Side-chain swaps in a nanobody against Pseudomonas HU

The target was an HU family DNA-binding protein from Pseudomonas, one of the small proteins that help organize bacterial chromosomes.

Target sequence: MNKKELVSSVAKIANVEQKKARLVLDTLLECISTALVNGQKVTLVNFGTFESKQRAPRKGRNPRTGDIVHIPGVQGAKFTAGKGLKVTINS

Starting nanobody: QVQLQESGGGLVQAGGSLRLSCAASGRTSSIVVMGWFRQAPGTEREFVAAIFWYSGSTYYADSVKGRFTISIDKAKNTVYLQMNSLKPEDTAVYYCAAIELLSSGSVEEYWGQGTQVTVSS

Here is the predicted structure of the unmutated complex.
């Protein structure tokens, strides 16, 4: 299921125009993005938590030469499923 | 704590083009969406176009779709409205707007002072 299909399903189930359902979904995703950029989490009770995670710098090796390669740290996004979602998936 | 400054308005003949700019200053990392509204004398302010800050998703009023293009230069904290195929009906004061998401979860709405666009026949 892609974004277009999800929007269509949400619009039908919620009985709203597809144009409005798309706007609401895009707004929701943008708000989550903005919160994560500003170091905040978004917690949806019984569903899960979105948060930004710093990935530590590390050293690796070039598989052709064996030389040490410095891999810089990066910000990542993480979703952690809440209890309610985990129970639902296993039902 | 976001300030918005519009520019690029003026007088243009029907069928012509203008590009409006809106420069944002202050706490721009918290901006969710920026956009344009317009108001002609004796009418209500109407939505024209919007762009989401991070995703770049765009939305247009039906009356301008296909003629106007909204875009963003995040490095300059500036949103542009390219207006092509202008009609006398596009004559209005154009306002830049932004919505900020605060750490409290509240939203704040910011408006520029407006820039006049006049389209003559």

The site was a largely helical surface, running from the target's K19 and L23 past the acidic D26 and E30 to T34 and N38. The nanobody met it mainly with its CDR1 and CDR2 loops. Numbering is sequential along each chain and follows no antibody scheme.

No experimental measurements were used, so every structure and binding effect here is a computational prediction. Each variant carried swaps in the nanobody and was compared with the baseline, the best design up to that point.

1. The predicted effect of F52I + Y59L, both in CDR2, was strongly detrimental. In the baseline, F52 lay against the target's D26, T27 and E30, while Y59 rested on L23 and D26 and hydrogen-bonded to D26. The variant could not be placed reliably on the target. Losing both rings and a hydroxyl probably removed too much support, so the baseline stayed.

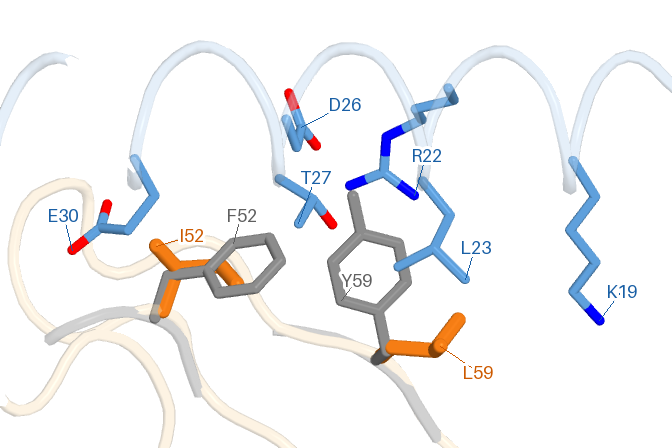
F52I + Y59L laid onto the earlier design's pose near target L23, D26, T27 and E30, with old side chains gray, new ones orange and target residues blue. Each close-up shows one of several predicted models, with close polar atoms joined by dashes; some don't hold up in repeat predictions, and the text doesn't count them.

2. Following S29N + Y59V, the target was predicted to be bound less well than by the baseline. S29, in CDR1, had hydrogen-bonded to target N38 through both backbone and side chain. Asparagine is polar but longer, and valine cannot supply tyrosine's bond to target D26. With no dependable model of the complex, these remained possible explanations only.

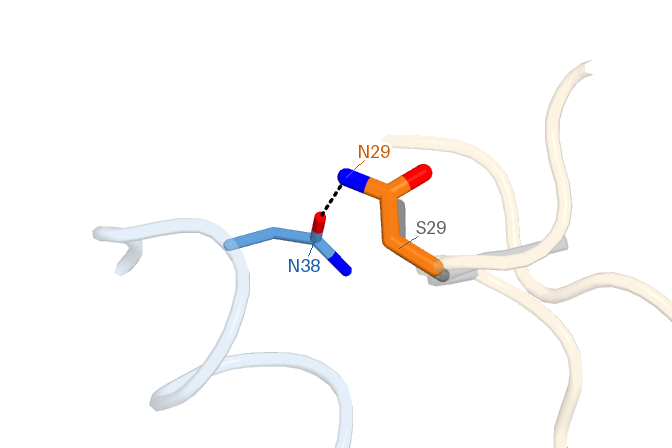
S29N beside target N38.

3. The sequence containing S29F + Y59G was expected to bind more loosely. Phenylalanine had no hydroxyl to offer target N38, and glycine removed the whole side chain that had met target L23 and D26. The binding geometry was again uncertain, and the starting design remained the baseline.

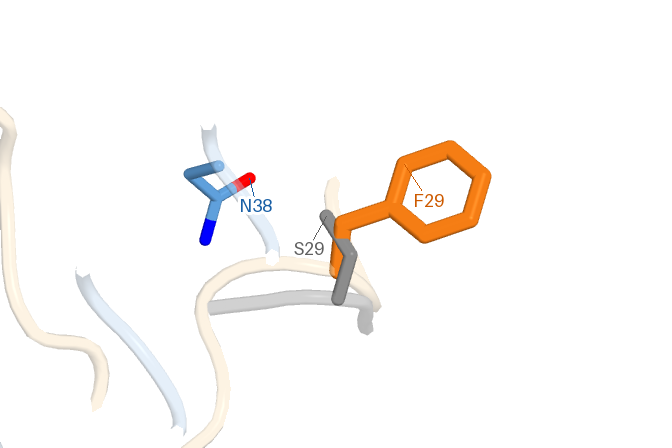
S29F beside target N38.

4. The computed effect of S30F + I31L, both in CDR1, was favorable. The old residues had only grazed the target around T34 and N38. Now F30 packed against N38, the backbone of L31 hydrogen-bonded to T34, and S103 in CDR3 came to rest on target Q40. The ring plausibly covered unused surface while the loop settled closer, although neither swap could be credited alone. Both entered the baseline.

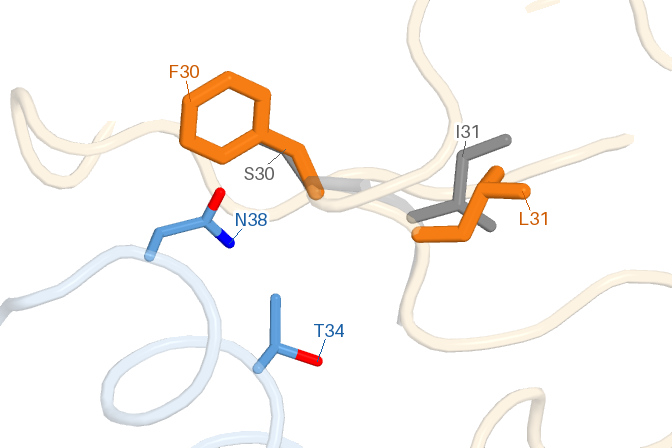
S30F + I31L with target T34 and N38.

5. With Y59I + S103P, the target was predicted to be bound far less well. Y59 had been lying against target R22, L23 and D26 and bonding to D26, and S103 had touched target Q40. No convincing complex emerged. Isoleucine cannot make tyrosine's hydrogen bond, and proline may have constrained CDR3 awkwardly. Neither swap was kept.

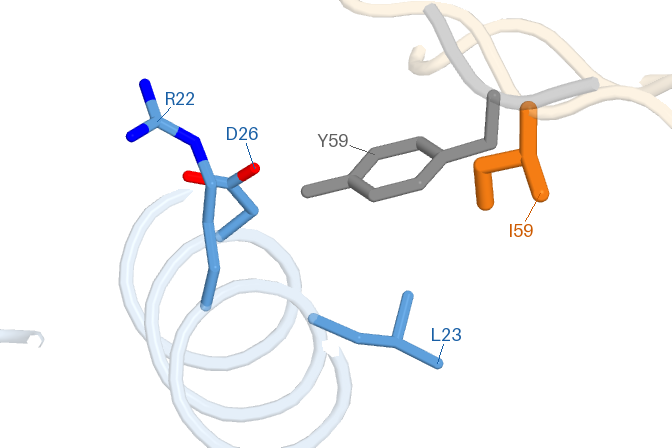
Y59I near target R22, L23 and D26.

6. The sequence containing T28V + S57I was modelled as binding more tightly. Position 28, in CDR1, made no lasting contact before or after. In CDR2, S57 had merely brushed target K3 and D26, whereas I57 packed on D26. The nanobody's Y59 stopped packing on that aspartate but kept its hydrogen bond. The larger side chain may have filled the space better, though an indirect contribution from V28 remained possible. This variant became the baseline.

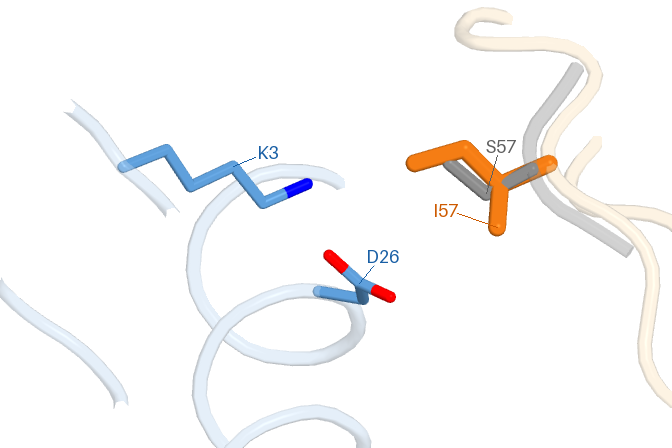
S57I with target K3 and D26.

7. The effect of F52V + Y54W on predicted binding was severely detrimental. In CDR2, F52 had covered target D26, T27 and E30, while Y54 lay along E30, S33, T34 and V37, its backbone bonded to E30. The variant found no trustworthy position. Valine may have left a gap, or tryptophan may have crowded the helix, and the baseline was retained.

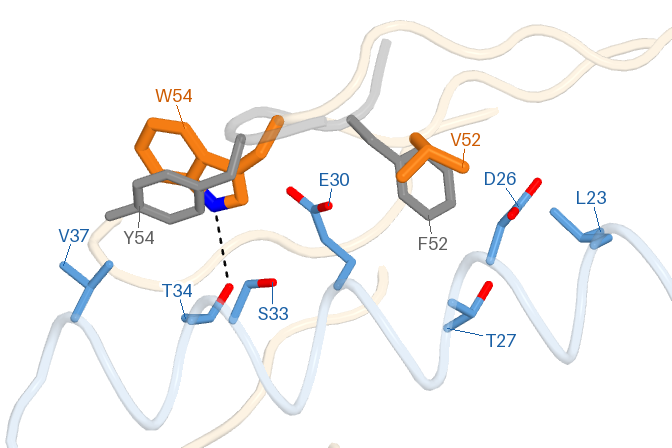
F52V + Y54W along target D26, T27, E30, S33, T34 and V37.

8. After L31I + S55N, the target was expected to be bound much more weakly. Yet the restored isoleucine in CDR1 kept the backbone bond to target T34, and N55 in CDR2 bonded to target E30 through backbone and side chain, as serine had. The contacts did not explain the drop. Preserving the same hydrogen-bond partners was no guarantee of an equal outcome, and the pair was dropped.

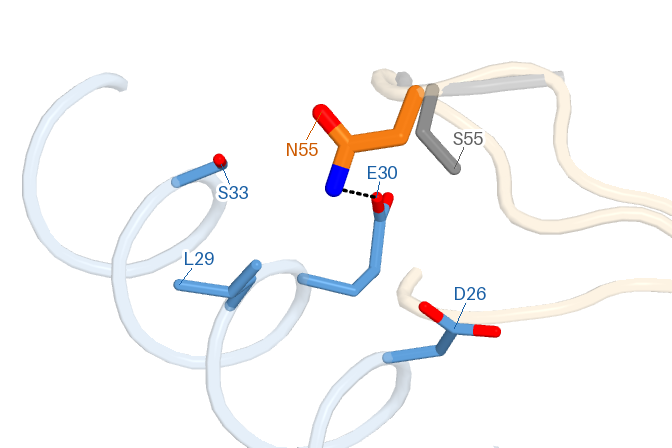
S55N near target D26, L29, E30 and S33.

9. The sequence containing F30L + Y54L was predicted to bind more loosely. L30 still met target N38. L54 kept its backbone bond to target E30 and its packing on S33 and T34, but no longer packed on E30 or V37. Elsewhere, S29 lost its side-chain bond to target N38, L31 its backbone bond to T34, and S103 its contact with Q40. The rings may have helped seat the surrounding loops, and both stayed in the baseline.

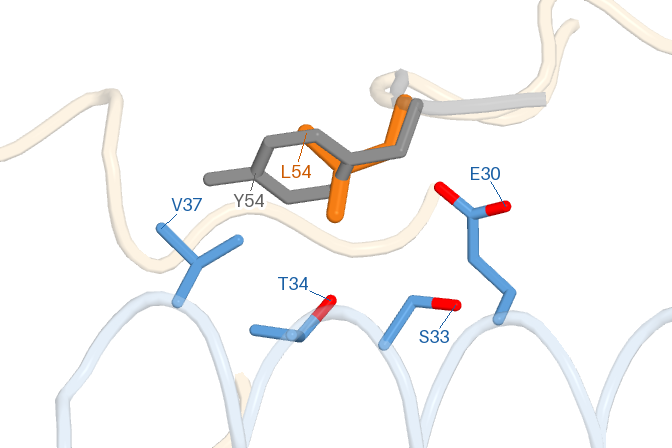
Y54L beside target E30, S33, T34 and V37.

10. The modelled effect of S29K + F30H was detrimental. H30 packed against target N38 as phenylalanine had, but K29 kept only the backbone bond to that residue. A short hydroxyl side chain seemed better suited to the nearby amide than a long, flexible lysine, although histidine could have shared the cost. The baseline was unchanged.

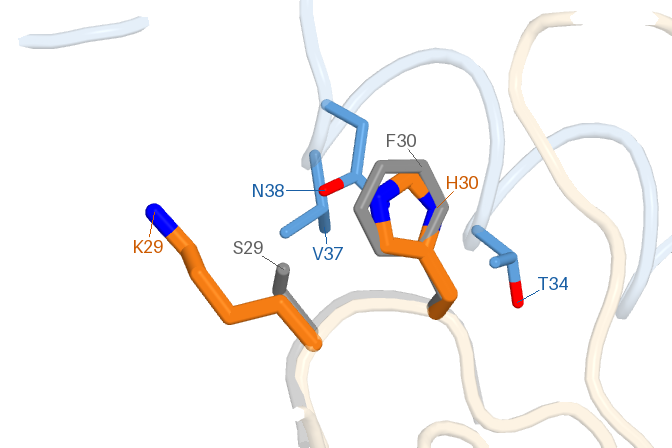
S29K + F30H near target T34, V37 and N38.

11. Following F52Q + W53Y, both in CDR2, predicted binding fell far below the baseline. Q52 gained a hydrogen bond to the backbone of target D26 and still packed on D26 and E30, but left T27. Y53 preserved the backbone bond to target E30. The nanobody's V32 traded target E30 for C31, while Y54 lost target S33 and S103 lost Q40. The new polar bond apparently could not offset this disturbed packing, and the variant was set aside.

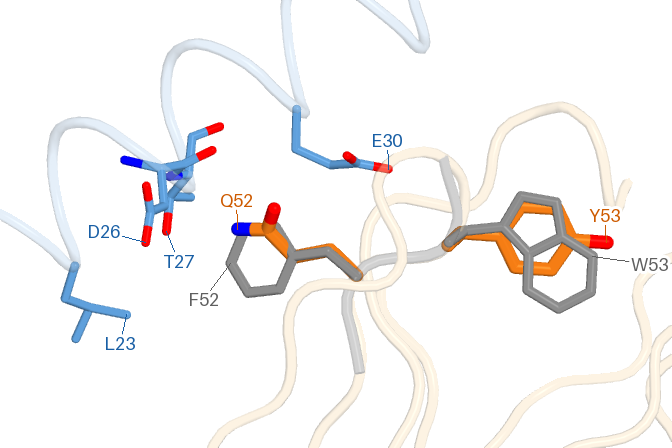
F52Q + W53Y near target L23, D26, T27 and E30.

12. The sequence containing I57P + Y59F was computed to bind much more loosely. I57 had packed on target D26, and Y59 had bonded to D26 while resting on L23. No reliable arrangement was found for the variant. Phenylalanine kept the ring without the hydroxyl, but proline could have distorted CDR2, so this did not isolate the hydroxyl's value. The baseline held.

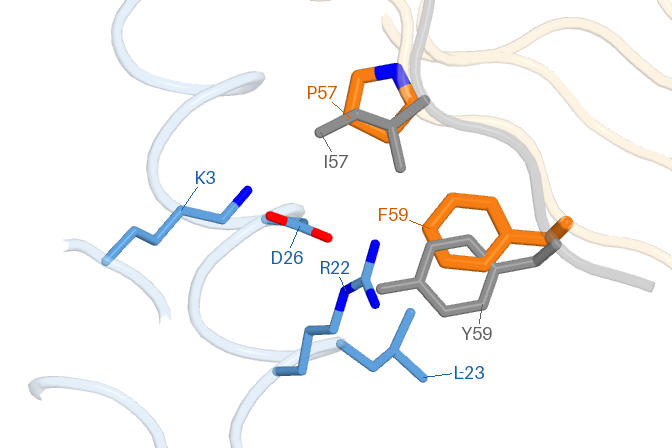
I57P + Y59F near target K3, R22, L23 and D26.

13. The predicted effect of V32Y + S103E was markedly detrimental. V32, in CDR1, had nestled against target E30 and T34, and S103 against Q40. The model could not settle on a bound position. Tyrosine may have been too large for valine's space, while glutamate added a charge where serine had no charged partner. Neither was carried forward.

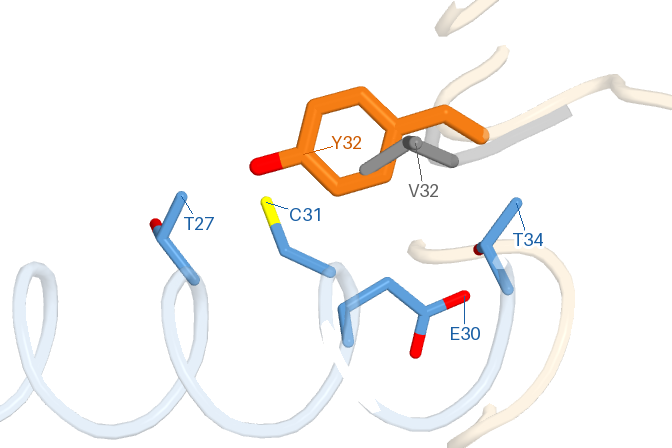
V32Y near target T27, E30, C31 and T34.

14. With F52T + Y59E, the target was expected to be bound less well. T52 reached only target E30, leaving D26 and T27. E59 formed a salt bridge with target R22, replacing tyrosine's packing on L23 and bond to D26, and the nanobody's Y54 lost target S33. The charge pair apparently did not repay the lost coverage, so the baseline remained.

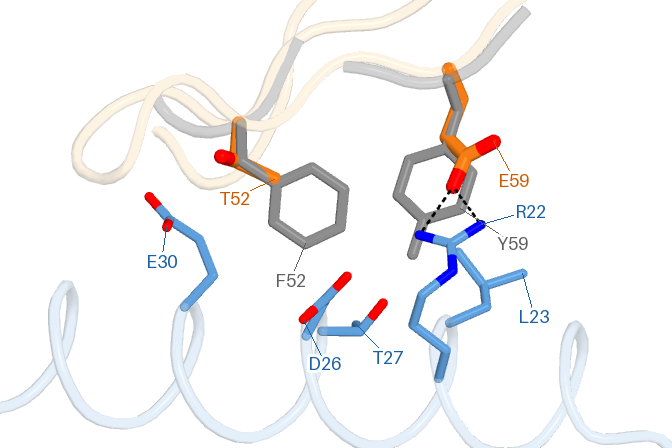
F52T + Y59E with target R22, L23, D26, T27 and E30.

15. The sequence containing F30L + W53L was predicted to bind far more loosely. L30 still packed on target N38, and L53 kept the backbone bond to target E30. However, L31 lost its bond to target T34 and S103 left Q40, as in the earlier variant with F30L. That repetition suggested that F30 helped hold these contacts. W53 may also have supported the loop's shape, and both aromatics were retained.

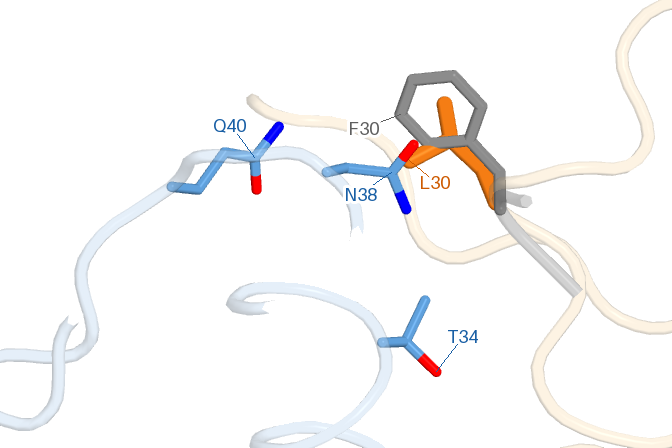
F30L near target T34, N38 and Q40.

16. The computed effect of L101Y + S103V, both in CDR3, was detrimental. L101 had packed on target C31, whereas tyrosine only skimmed C31, T34 and A35. V103 maintained contact with target Q40, but the nanobody's Y54 lost target S33. Leucine seemed to fit this small nonpolar spot better than a bigger ring, and the baseline stood.

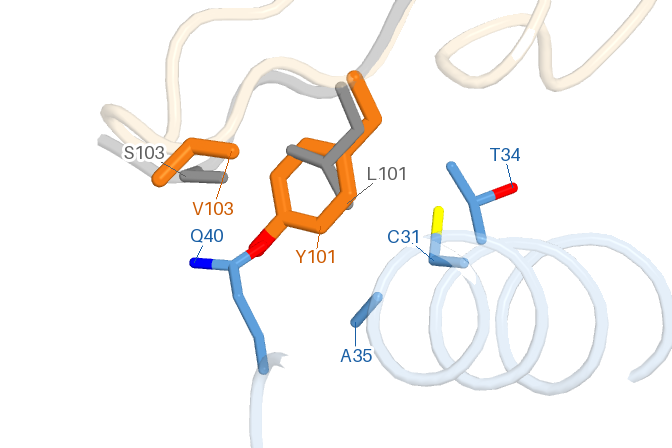
L101Y + S103V near target C31, T34, A35 and Q40.

17. Following M34V + S103N, the target was predicted to be bound better than by the baseline. The nanobody's position 34, in CDR1, had no persistent target contact with either side chain. N103 kept the packing on target Q40 and added a hydrogen bond to the backbone of N38. Its amide offered a plausible explanation, though V34 might have acted within the nanobody. Both swaps joined the baseline.

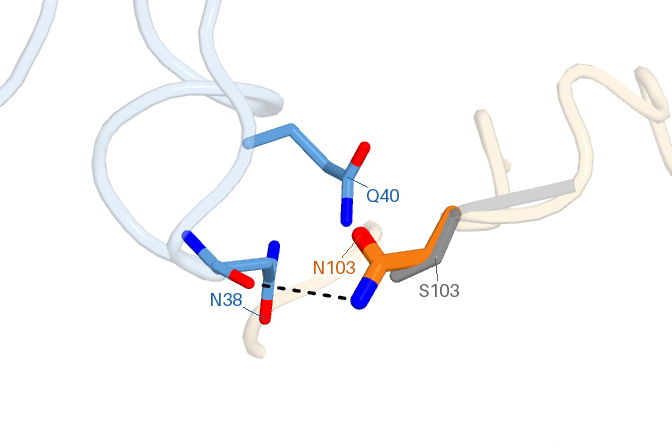
S103N with target N38 and Q40.

18. The sequence containing F30H + L101S was expected to bind more loosely. H30 packed on target N38 and added a hydrogen bond to it. However, S101 lost leucine's contact with target C31, and N103 lost its bond to the backbone of N38. Serine was probably too small and polar to anchor CDR3, though histidine's part could not be separated. The baseline was kept.

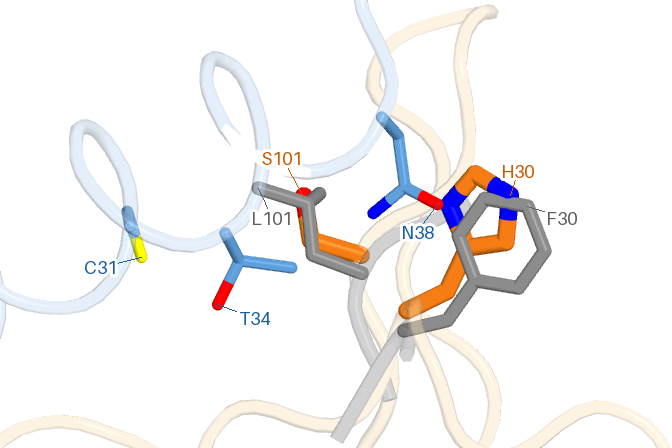
F30H + L101S near target C31, T34 and N38.

The best design overall was variant 17, carrying T28V + S30F + I31L + M34V + S57I + S103N. It was predicted to bind far better than the starting nanobody, with moderate confidence in the modelled interface.

Final nanobody: QVQLQESGGGLVQAGGSLRLSCAASGRVSFLVVVGWFRQAPGTEREFVAAIFWYSGITYYADSVKGRFTISIDKAKNTVYLQMNSLKPEDTAVYYCAAIELLNSGSVEEYWGQGTQVTVSS

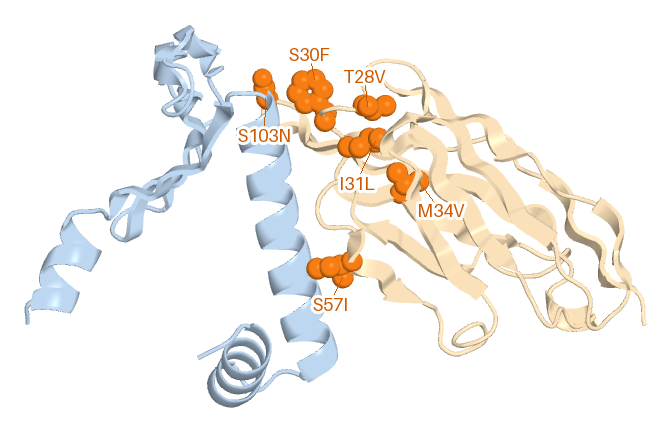
The final complex, with the target pale blue, the nanobody pale orange and side chains that differ from the start as orange spheres.

Because swaps came in pairs, the preferences of individual positions remained inferences. At the center, the predictions favored an aromatic CDR2: F52 across target D26, T27 and E30, Y54 along E30 to V37, and Y59 resting on L23 while bonding to D26. Target E30 took hydrogen bonds from the nanobody's backbone at positions 53 to 55 and from the small S55 side chain, and every variant that replaced W53 or S55 fared much worse.

Around this core, the predictions favored compact hydrophobic residues, with V32 against target E30 and T34, I57 on D26 and L101 on C31. Toward target N38 and Q40, they favored the short hydroxyl of S29, the ring of F30 and the neutral amide of N103, with L31 bonding to T34 through its backbone. One possible weakness remained: the framework's K65 lay near the like-charged target K19, whose starting salt bridge with the nanobody's D62 was absent from the final model.

The predictions argued against shrinking the interface aromatics, adding bulk at nanobody positions 32, 54 or 101, placing proline at 57 or 103, and giving up packing for a new hydrogen bond or salt bridge. They favored leaving the central contacts intact and building up positions that had touched the target only lightly.